Target, the Peptidase C39 domain-containing protein from Polyangiaceae: MYEQAAASARMVRQELAMSCGAACARQLLRDAAIDVPESTIRADAAFDPLDGIDARTLASTLSKMHAEAAVPMTYGGGAVHEEQLGALVHRAPFLALLRMPAGKHWVIVDRIEAGIVHVRDPGGITGDNSGSGMEATMKLGVFLEKWKRAFNGTVYRL
Starting binder, a 90-residue minibinder: QLSLGDLDPNSPAYQKLLEISMTFPVLTEFTPEQTEEKKRRLAAAAAAAGGDDDDAEYARDQLEVLRLLNMTAEELDREMAETEEEEQQQ

Predicted starting complex, target first:
């Protein structure tokens, strides 16, 4: 459960129900001034309209598209042990898979400060017409529980 | 498909849908065909005897969310009222 959430131009809105991972990847590329449509990311990552994209595949696609744009950055993807969270935060942003009520959901984690996790979420806020995703906060305990129940799925910079 | 605009803001149904939308705000983006296929995949995951029990429970929870999202506002209000009545009788 988010403590706060607001629509933000710093986060692209996911285009499809399960395209949260592709949207997160698109935004990380956009942060690096690489403009890639979500449809291109979905095609490269073999997106499943019902189950989305796994961490390893997201990492591979991100690394490939950085290389293609000559802005090199290599990503790893998979389960990351909880004790590695400090290293992930030091190398933020990273992607975290969260166990949400309607399904597993990818978000960008930008920072963790004073027990508050700051995320960019490609979901839309009900009633918002901006067409953007959101910036949101959650308590660290809530984040850790949702992350653990999604098997600590993570996409991170190497 | 339900939306917050179809509901009285003071109703139990509004509060339930708001809770769902605030924790997973990508509501109602499946087509009807995709919804039925998602239900089939979730039912298979829930029935898997050799699977992770936590994953089977999660699949059942996701099926419940899909059910709630496909209810009319009147149906959800009625269910919320019946649930409160049952809890008070215990």
């Amino acid at each position: 459960m988010y403590e706060q959430a607001a629509a933000s131009a710093r986060m692209v809105r996911q285009e499809l129900a399960m395209s949260c991972g592709a949207a997160c990847a698109r935004q990380l590329l956009r942060d690096a001034a690489i403009d890639v449509p979500e449809s291109t990311i979905r095609a490269d990552a073999a997106f499943d309209p019902l189950d989305g994209i796994d961490a390893r595949t997201l990492a591979s696609t991100l690394s490939k598209m950085h290389a293609e744009a000559a802005v090199p950055m290599t990503y790893g993807g998979g389960a990351v042990h909880e004790e590695q969270l400090g290293a992930l935060v030091h190398r933020a942003p990273f992607l975290a898979l969260l166990r949400m009520p309607a399904g597993k959901h990818w978000v960008i984690v930008d920072r963790i400060e004073a027990g508050i996790v700051h995320v960019r979420d490609p979901g839309g806020i009900t009633g918002d017409n901006s067409g953007s995703g959101m910036e949101a906060t959650m308590k660290l305990g809530v984040f850790l529980e949702k992350w653990k129940r999604a098997f600590n799925g993570t996409v991170y910079r190497l | 498909q339900l939306s917050l605009g179809d509901l009285d803001p003071n109703s139990p149904a509004y509060q339930k849908l708001l809770e769902i939308s605030m924790t997973f705000p990508v509501l109602t983006e499946f087509t009807p065909e995709q919804t039925e296929e998602k239900k089939r995949r979730l039912a298979a995951a829930a029935a898997a005897a050799g699977g992770d029990d936590d994953d089977a429970e999660y699949a059942r929870d996701q099926l419940e969310v899909l059910r709630l999202l496909n209810m009319t506002a009147e149906e959800l209000d009625r269910e919320m009222a019946e649930t409160e009545e049952e809890e008070q009788q215990q």

Structures and binding changes alike were computed by models that predict and score interfaces; nothing here was measured.

The site on the target joined several kinds of surface. One loop carried two acids, Asp48 and Asp51, on either side of Leu50. Nearby lay Ala17 and Met18, and beyond them a stretch running from Arg99 through Met100, Pro101, Ala102 and Gly103 to Lys104, with Arg149 close to its basic end. Thr126 sat at the edge.

The starting binder met this surface with three helices and the loop between the first two. Binder Phe24, Val26 and Phe30, all in that loop, covered target Pro101, Met100, Ala102, Ala17, Met18 and Leu50 between them. On its second helix, Lys38 and Arg41 faced the acidic loop. On its third, Asp54, Asp55, Tyr58, Gln62 and Val65 lay along the 99–104 stretch and its surroundings.

The first candidate carried R41S, on the binder's second helix. Arg41 had formed salt bridges with target Asp48 and Asp51 and had rested against Leu50. The substitution was computed to be strongly unfavorable, and the starting design remained the best design so far. The model gave no trustworthy placement for the complex, so there were no new contacts to read. Serine is small and uncharged, so it probably could not replace either the charge pairing or the reach of arginine.

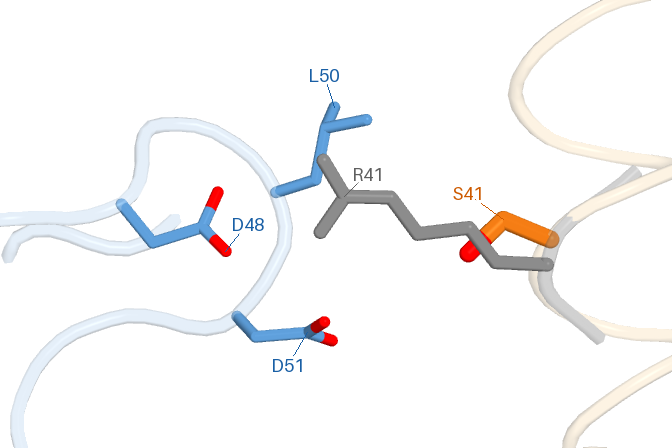
R41S on the binder, shown with target residues Asp48, Leu50 and Asp51; the old side chain is gray, the new one orange and the target blue. Only one of the repeated predictions is pictured each time, with dashes for its possible hydrogen bonds; the text goes by what most predictions agree on, which may be fewer bonds.

The next candidate combined L4A/F30N, both in binder loops. Leu4 had touched target Thr126, while Phe30 had covered Ala17, Met18 and Leu50. Together the two were computed to be highly unfavorable, and neither was kept. Again the predicted interface was not dependable. Both substitutions removed nonpolar bulk, which may be the cause, but the pair could not show which loss mattered more.

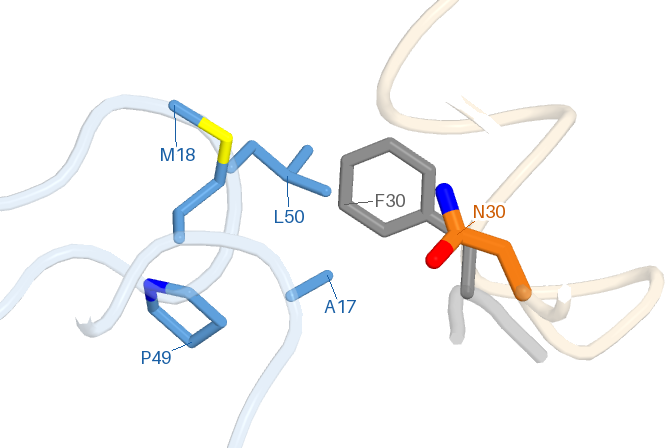
F30N on the binder, with target residues Ala17, Met18, Pro49 and Leu50.

D54N came next, at the start of the binder's third helix. Asp54 had made salt bridges with target Arg99 and Arg149, and its backbone had hydrogen-bonded to Arg99. The substitution was computed to be neutral, leaving the best design so far unchanged. Asn54 kept the backbone hydrogen bond but lost both salt bridges, as expected for a side chain without charge. Why that loss cost so little was not evident from the contacts.

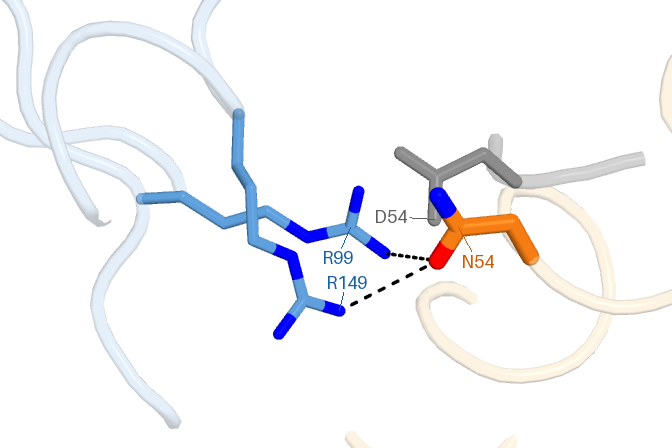
D54N on the binder, with target residues Arg99 and Arg149.

A double substitution followed, S21K/V26P. Ser21, on the first helix, had hydrogen-bonded to target Thr126; Val26, in the loop after it, had touched Gln14 and Ala17. The pair was computed to be favorable, by a plain margin, and both changes were carried forward. Lys21 kept only a marginal contact with Thr126, whereas Pro26 lay against Ala17 and Ala102, and binder Phe24 now reached Pro101. Proline's rigid, nonpolar ring may have suited this small nonpolar surface, though the pair alone could not divide the credit.

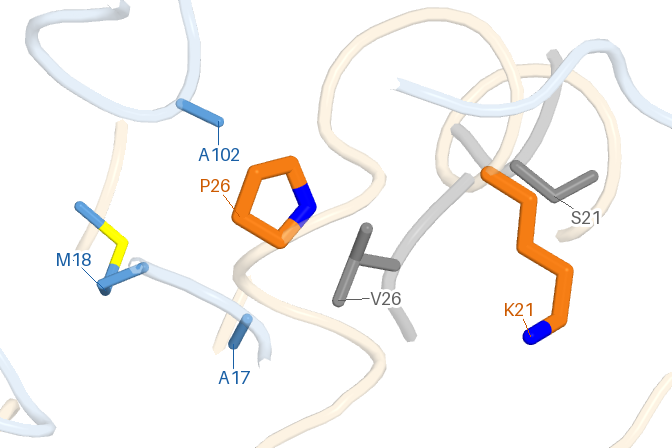
S21K and V26P on the binder, with target residues Ala17, Met18 and Ala102.

Q62Y then tested a larger, aromatic side chain on the third helix, where Gln62 had rested against target Ala102. This candidate was computed to be very unfavorable and was set aside. No firm arrangement of the complex emerged. Tyrosine is much bulkier than glutamine, so crowding is a plausible explanation, though one the model's output could not confirm.

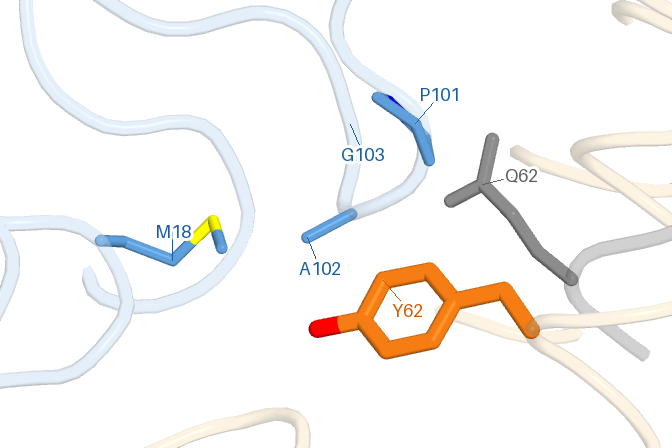
Q62Y on the binder, with target residues Met18, Pro101, Ala102 and Gly103.

P26V returned the loop position to its original valine while leaving Lys21 in place. Pro26 had been touching target Ala17 and Ala102. The reversal was computed to be sharply unfavorable, so proline stayed. The model lost confidence in how the two proteins fit together. With Lys21 present, then, the design depended on Pro26; valine is also nonpolar, so the difference may lie in proline's rigidity. Lys21 earned no credit of its own from this comparison.

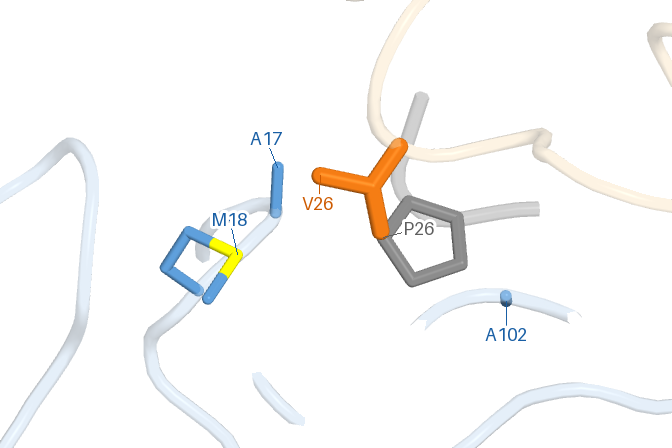
P26V on the binder, with target residues Ala17, Met18 and Ala102.

Position 62 was then given a shorter side chain, Q62N, in place of the glutamine that had rested on target Ala102. The substitution was computed to be favorable, a plain gain, and Asn62 joined the best design so far. Its side chain hydrogen-bonded to the backbone of Pro101. Binder Tyr58 shifted too, gaining Ala102 but giving up Met100, including a hydrogen bond to its backbone, and Pro101. Asparagine keeps the polar amide of glutamine in a smaller form, which may have fitted this tight stretch better.

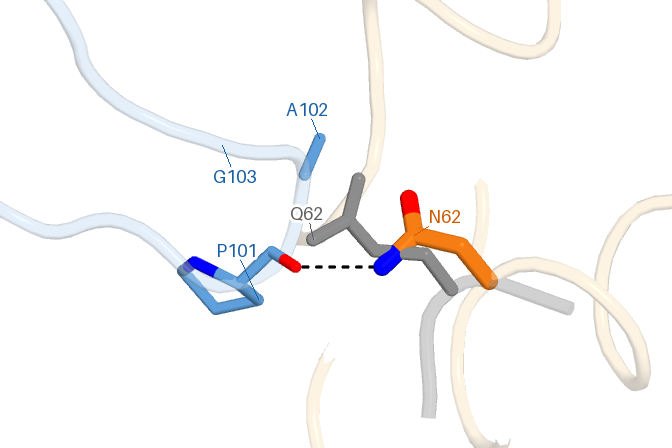
Q62N on the binder, with target residues Pro101, Ala102 and Gly103.

F24Y changed one aromatic residue to another in the binder's first loop, where Phe24 had covered target Pro101 and Ala102. It was computed to be favorable, again plainly, and was retained. Tyr24 covered the same two residues. Elsewhere Tyr58 regained Pro101 but lost Ala102 and Gly103, and Asp54 lost its backbone hydrogen bond to Arg99. These contacts did not account for the gain; they showed only that the aromatic ring's place on the target was preserved.

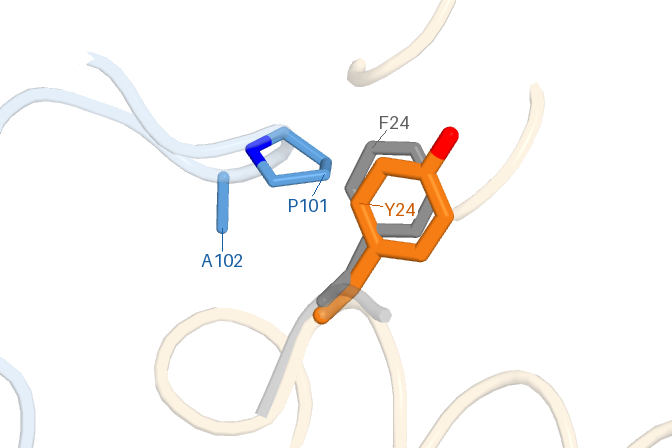
F24Y on the binder, with target residues Pro101 and Ala102.

The following candidate, Y58E, replaced an aromatic side chain on the third helix with an acid. Tyr58 had been resting against target Arg99 and Pro101. The substitution was computed to be favorable by a clear margin, and Glu58 was carried forward. It formed a salt bridge with Arg99 and touched Gly103. Around it, binder Asp55 gained a salt bridge with Lys104, Asp54 packed against Arg99, and Asn62 touched Ala102. A negative charge facing this basic part of the target is the likeliest reason.

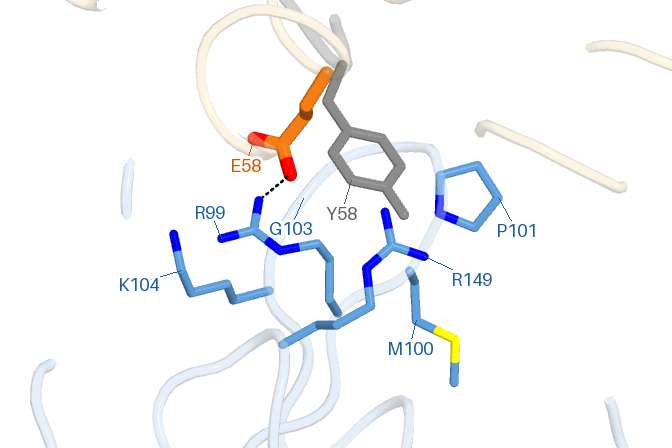
Y58E on the binder, with target residues Arg99, Met100, Pro101, Gly103, Lys104 and Arg149.

R41E brought an acid to the other end of the site, where binder Arg41 still held target Asp48 and Asp51 and covered Leu50. It was computed to be severely unfavorable, and arginine stayed. The predicted complex was too uncertain to yield contacts. Glutamate would have set a negative charge against two others, so repulsion probably contributed.

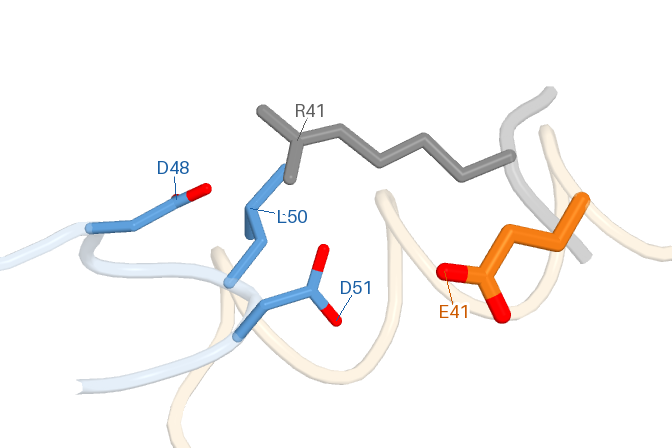
R41E on the binder, with target residues Asp48, Leu50 and Asp51.

R41I put a nonpolar side chain at the same position, in place of the same salt bridges and the same contact with target Leu50. This, too, was computed to be strongly unfavorable, and the candidate went no further. The model could not place the interface reliably. Isoleucine might still have met Leu50, but it has no charge to offer the two aspartates.

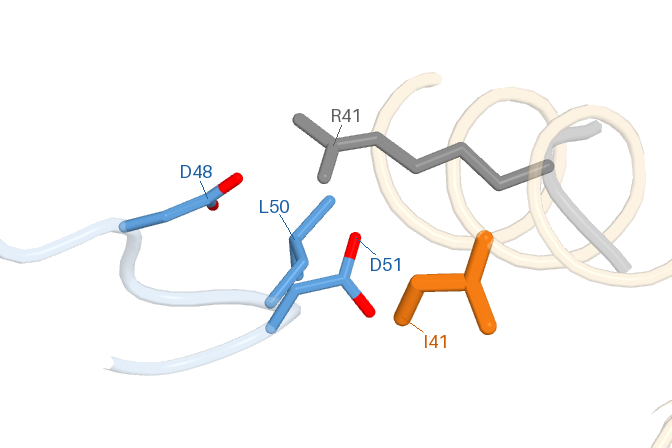
R41I on the binder, with target residues Asp48, Leu50 and Asp51.

L27Y/K38L altered the first loop and the second helix together. Leu27 had made only slight contact with target Ala102. Lys38 had done more: its side chain hydrogen-bonded to the backbone of Leu50, covered that residue and formed a salt bridge with Asp51. The pair was computed to be highly unfavorable and was not adopted. No credible interface was returned. Loss of the lysine charge was one possible cause, but the added tyrosine could not be excluded.

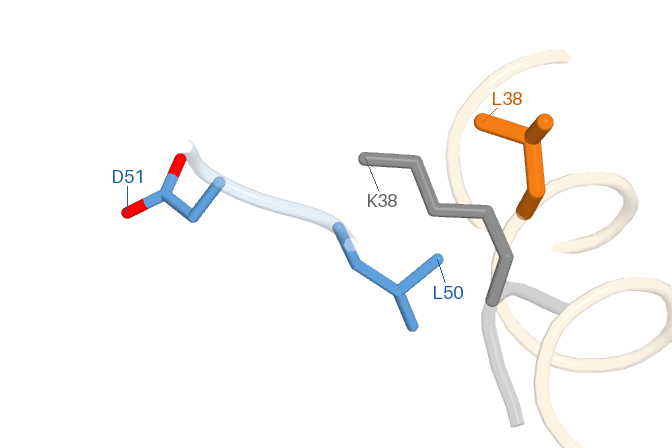
K38L on the binder, from the candidate that also carried L27Y, with target residues Leu50 and Asp51.

F30I/R41L was another double substitution. Phe30 had covered target Ala17, Met18 and Leu50; Arg41 had its salt bridges to Asp48 and Asp51 and its contact with Leu50. Together they were computed to be deeply unfavorable, so both original residues stayed. The pose was again unreliable. Losing the charge at position 41 would be enough to explain this, given the earlier candidates there, so F30I could not be judged.

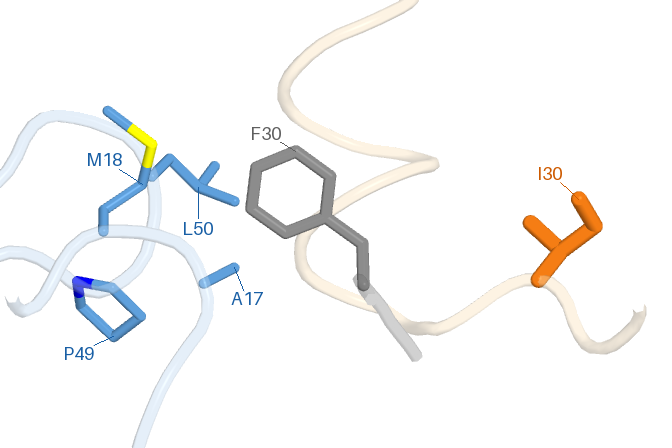
F30I on the binder, from the candidate that also carried R41L, with target residues Ala17, Met18, Pro49 and Leu50.

D54Q revisited the start of the third helix, where Asp54 now packed on target Arg99 and formed a salt bridge with Arg149. It was computed to be unfavorable, to a plain but not drastic degree, and aspartate was kept. Gln54 hydrogen-bonded to Arg149 and packed against it, while neighboring Asp55 lost its salt bridge with Lys104. That lost pairing may have contributed. Missing charge at position 54 was not a full explanation, since D54N had been neutral in the earlier background.

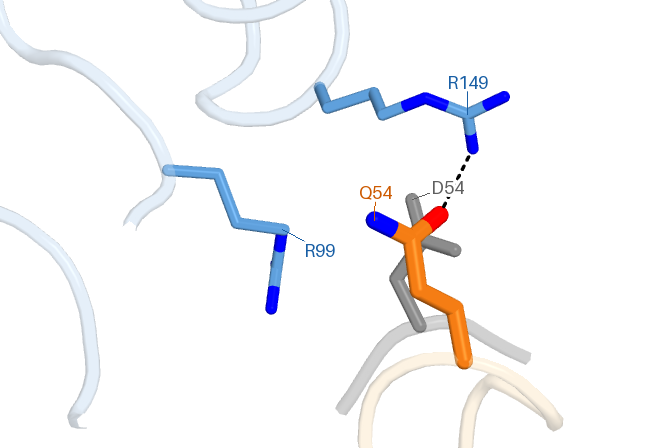
D54Q on the binder, with target residues Arg99 and Arg149.

K38L was then tried alone, removing the lysine that served target Leu50 and Asp51. It was computed to be strongly unfavorable, and Lys38 remained. The model offered no dependable pose. Here the leucine by itself was sufficient to undo the prediction, probably because it could supply neither the charge nor the hydrogen bond.

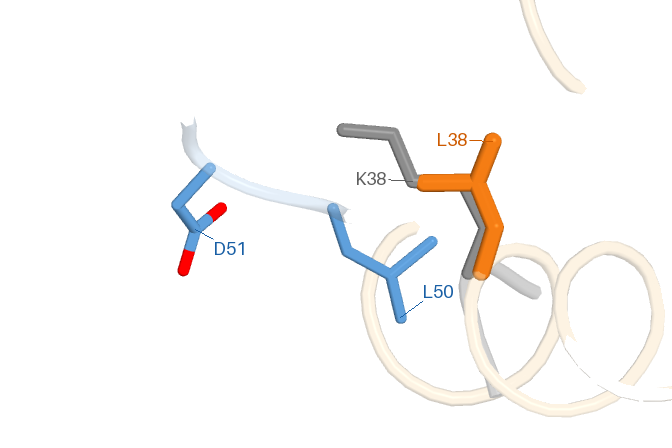
K38L on the binder, with target residues Leu50 and Asp51.

L27D placed an acid in the binder's first loop, where Leu27 had only grazed target Ala102. Despite that slight contact, the substitution was computed to be very unfavorable and was dropped. The complex could not be placed with confidence. A charged side chain in a largely nonpolar neighborhood may have been poorly tolerated, but Leu27's listed contact was too small to explain the size of the effect.

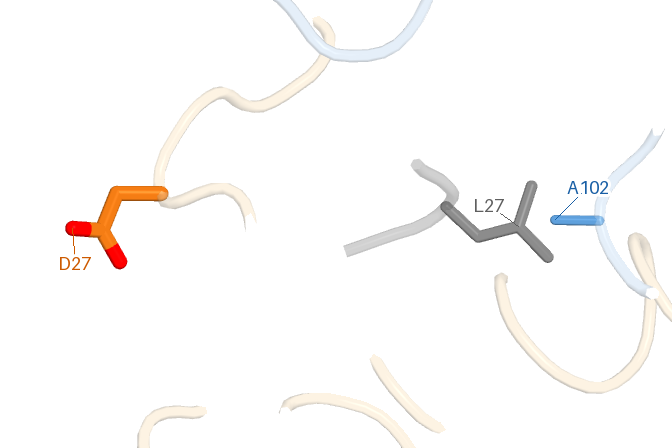
L27D on the binder, with target residue Ala102.

M22L exchanged one nonpolar side chain for another on the first helix, where Met22 had only a faint contact with target Thr126. The result was computed to be neutral, and methionine stayed. Leu22 did pack against Thr126, yet this brought no clear predicted gain. The two side chains are similar in size and polarity, in keeping with so small a change.

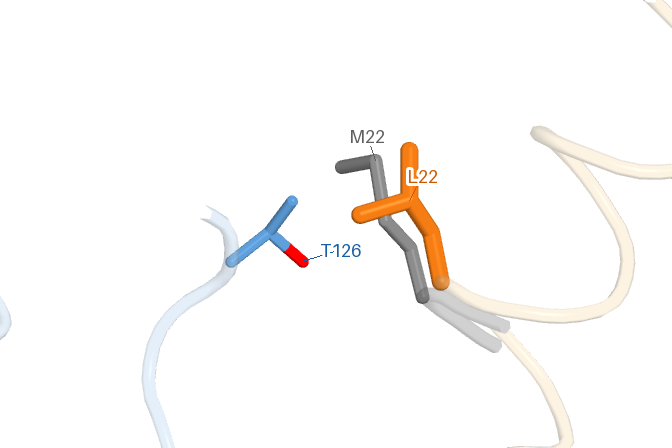
M22L on the binder, with target residue Thr126.

K38M tested a long but uncharged side chain in place of Lys38, which still bonded to the backbone of target Leu50, covered that residue and paired with Asp51. It was computed to be strongly unfavorable, and lysine was kept. No confident interface was found. Methionine has length and nonpolar character but no positive charge, which points to the charge as the missing feature.

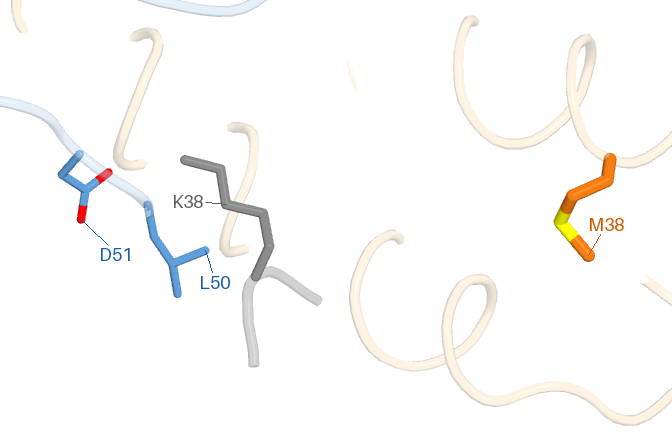
K38M on the binder, with target residues Leu50 and Asp51.

The overall best was therefore the candidate reached with Y58E, carrying S21K, F24Y, V26P, Y58E and Q62N. Its binding was predicted to be far better than that of the starting design, with a confident interface.

Final binder: QLSLGDLDPNSPAYQKLLEIKMTYPPLTEFTPEQTEEKKRRLAAAAAAAGGDDDDAEEARDNLEVLRLLNMTAEELDREMAETEEEEQQQ

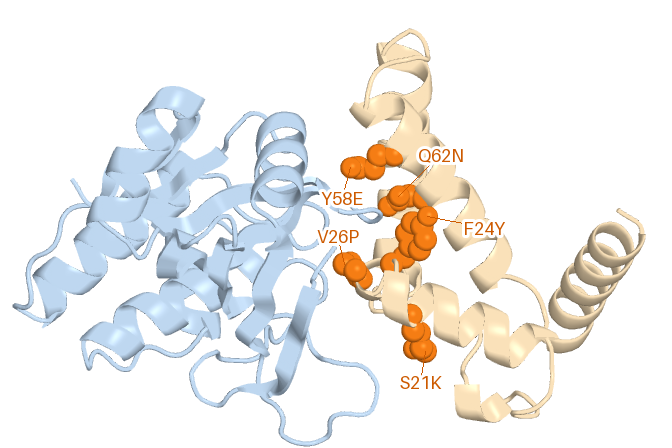
The whole final complex, with the target in pale blue, the binder in pale orange and the side chains that differ from the start as orange spheres.

For this target, the predictions favor a binder that matches charge at both ends of the site and stays compact between them. Against the acidic loop, Asp48 to Asp51, they favor Arg41 and Lys38: small, nonpolar or acidic replacements at 41, and nonpolar ones at 38, all failed in the model. Against Arg99, Lys104 and Arg149 they favor acids, with Glu58 the clearest case and Asp55 in support. Asp54 is less certain, since asparagine was neutral there in one background and glutamine unfavorable in another.

Along Pro101 and Ala102, an aromatic residue at 24, preferably tyrosine, and a short polar asparagine at 62 are favored; a bulky aromatic at 62 is best avoided. Proline at 26 suits the surface near Ala17, Met18 and Ala102, at least alongside Lys21, whose own value remains unknown. An acid at 27 should be avoided. Phe30 covers Ala17, Met18 and Leu50 and is sensibly kept, although it was changed only together with other residues, so its importance is still an inference.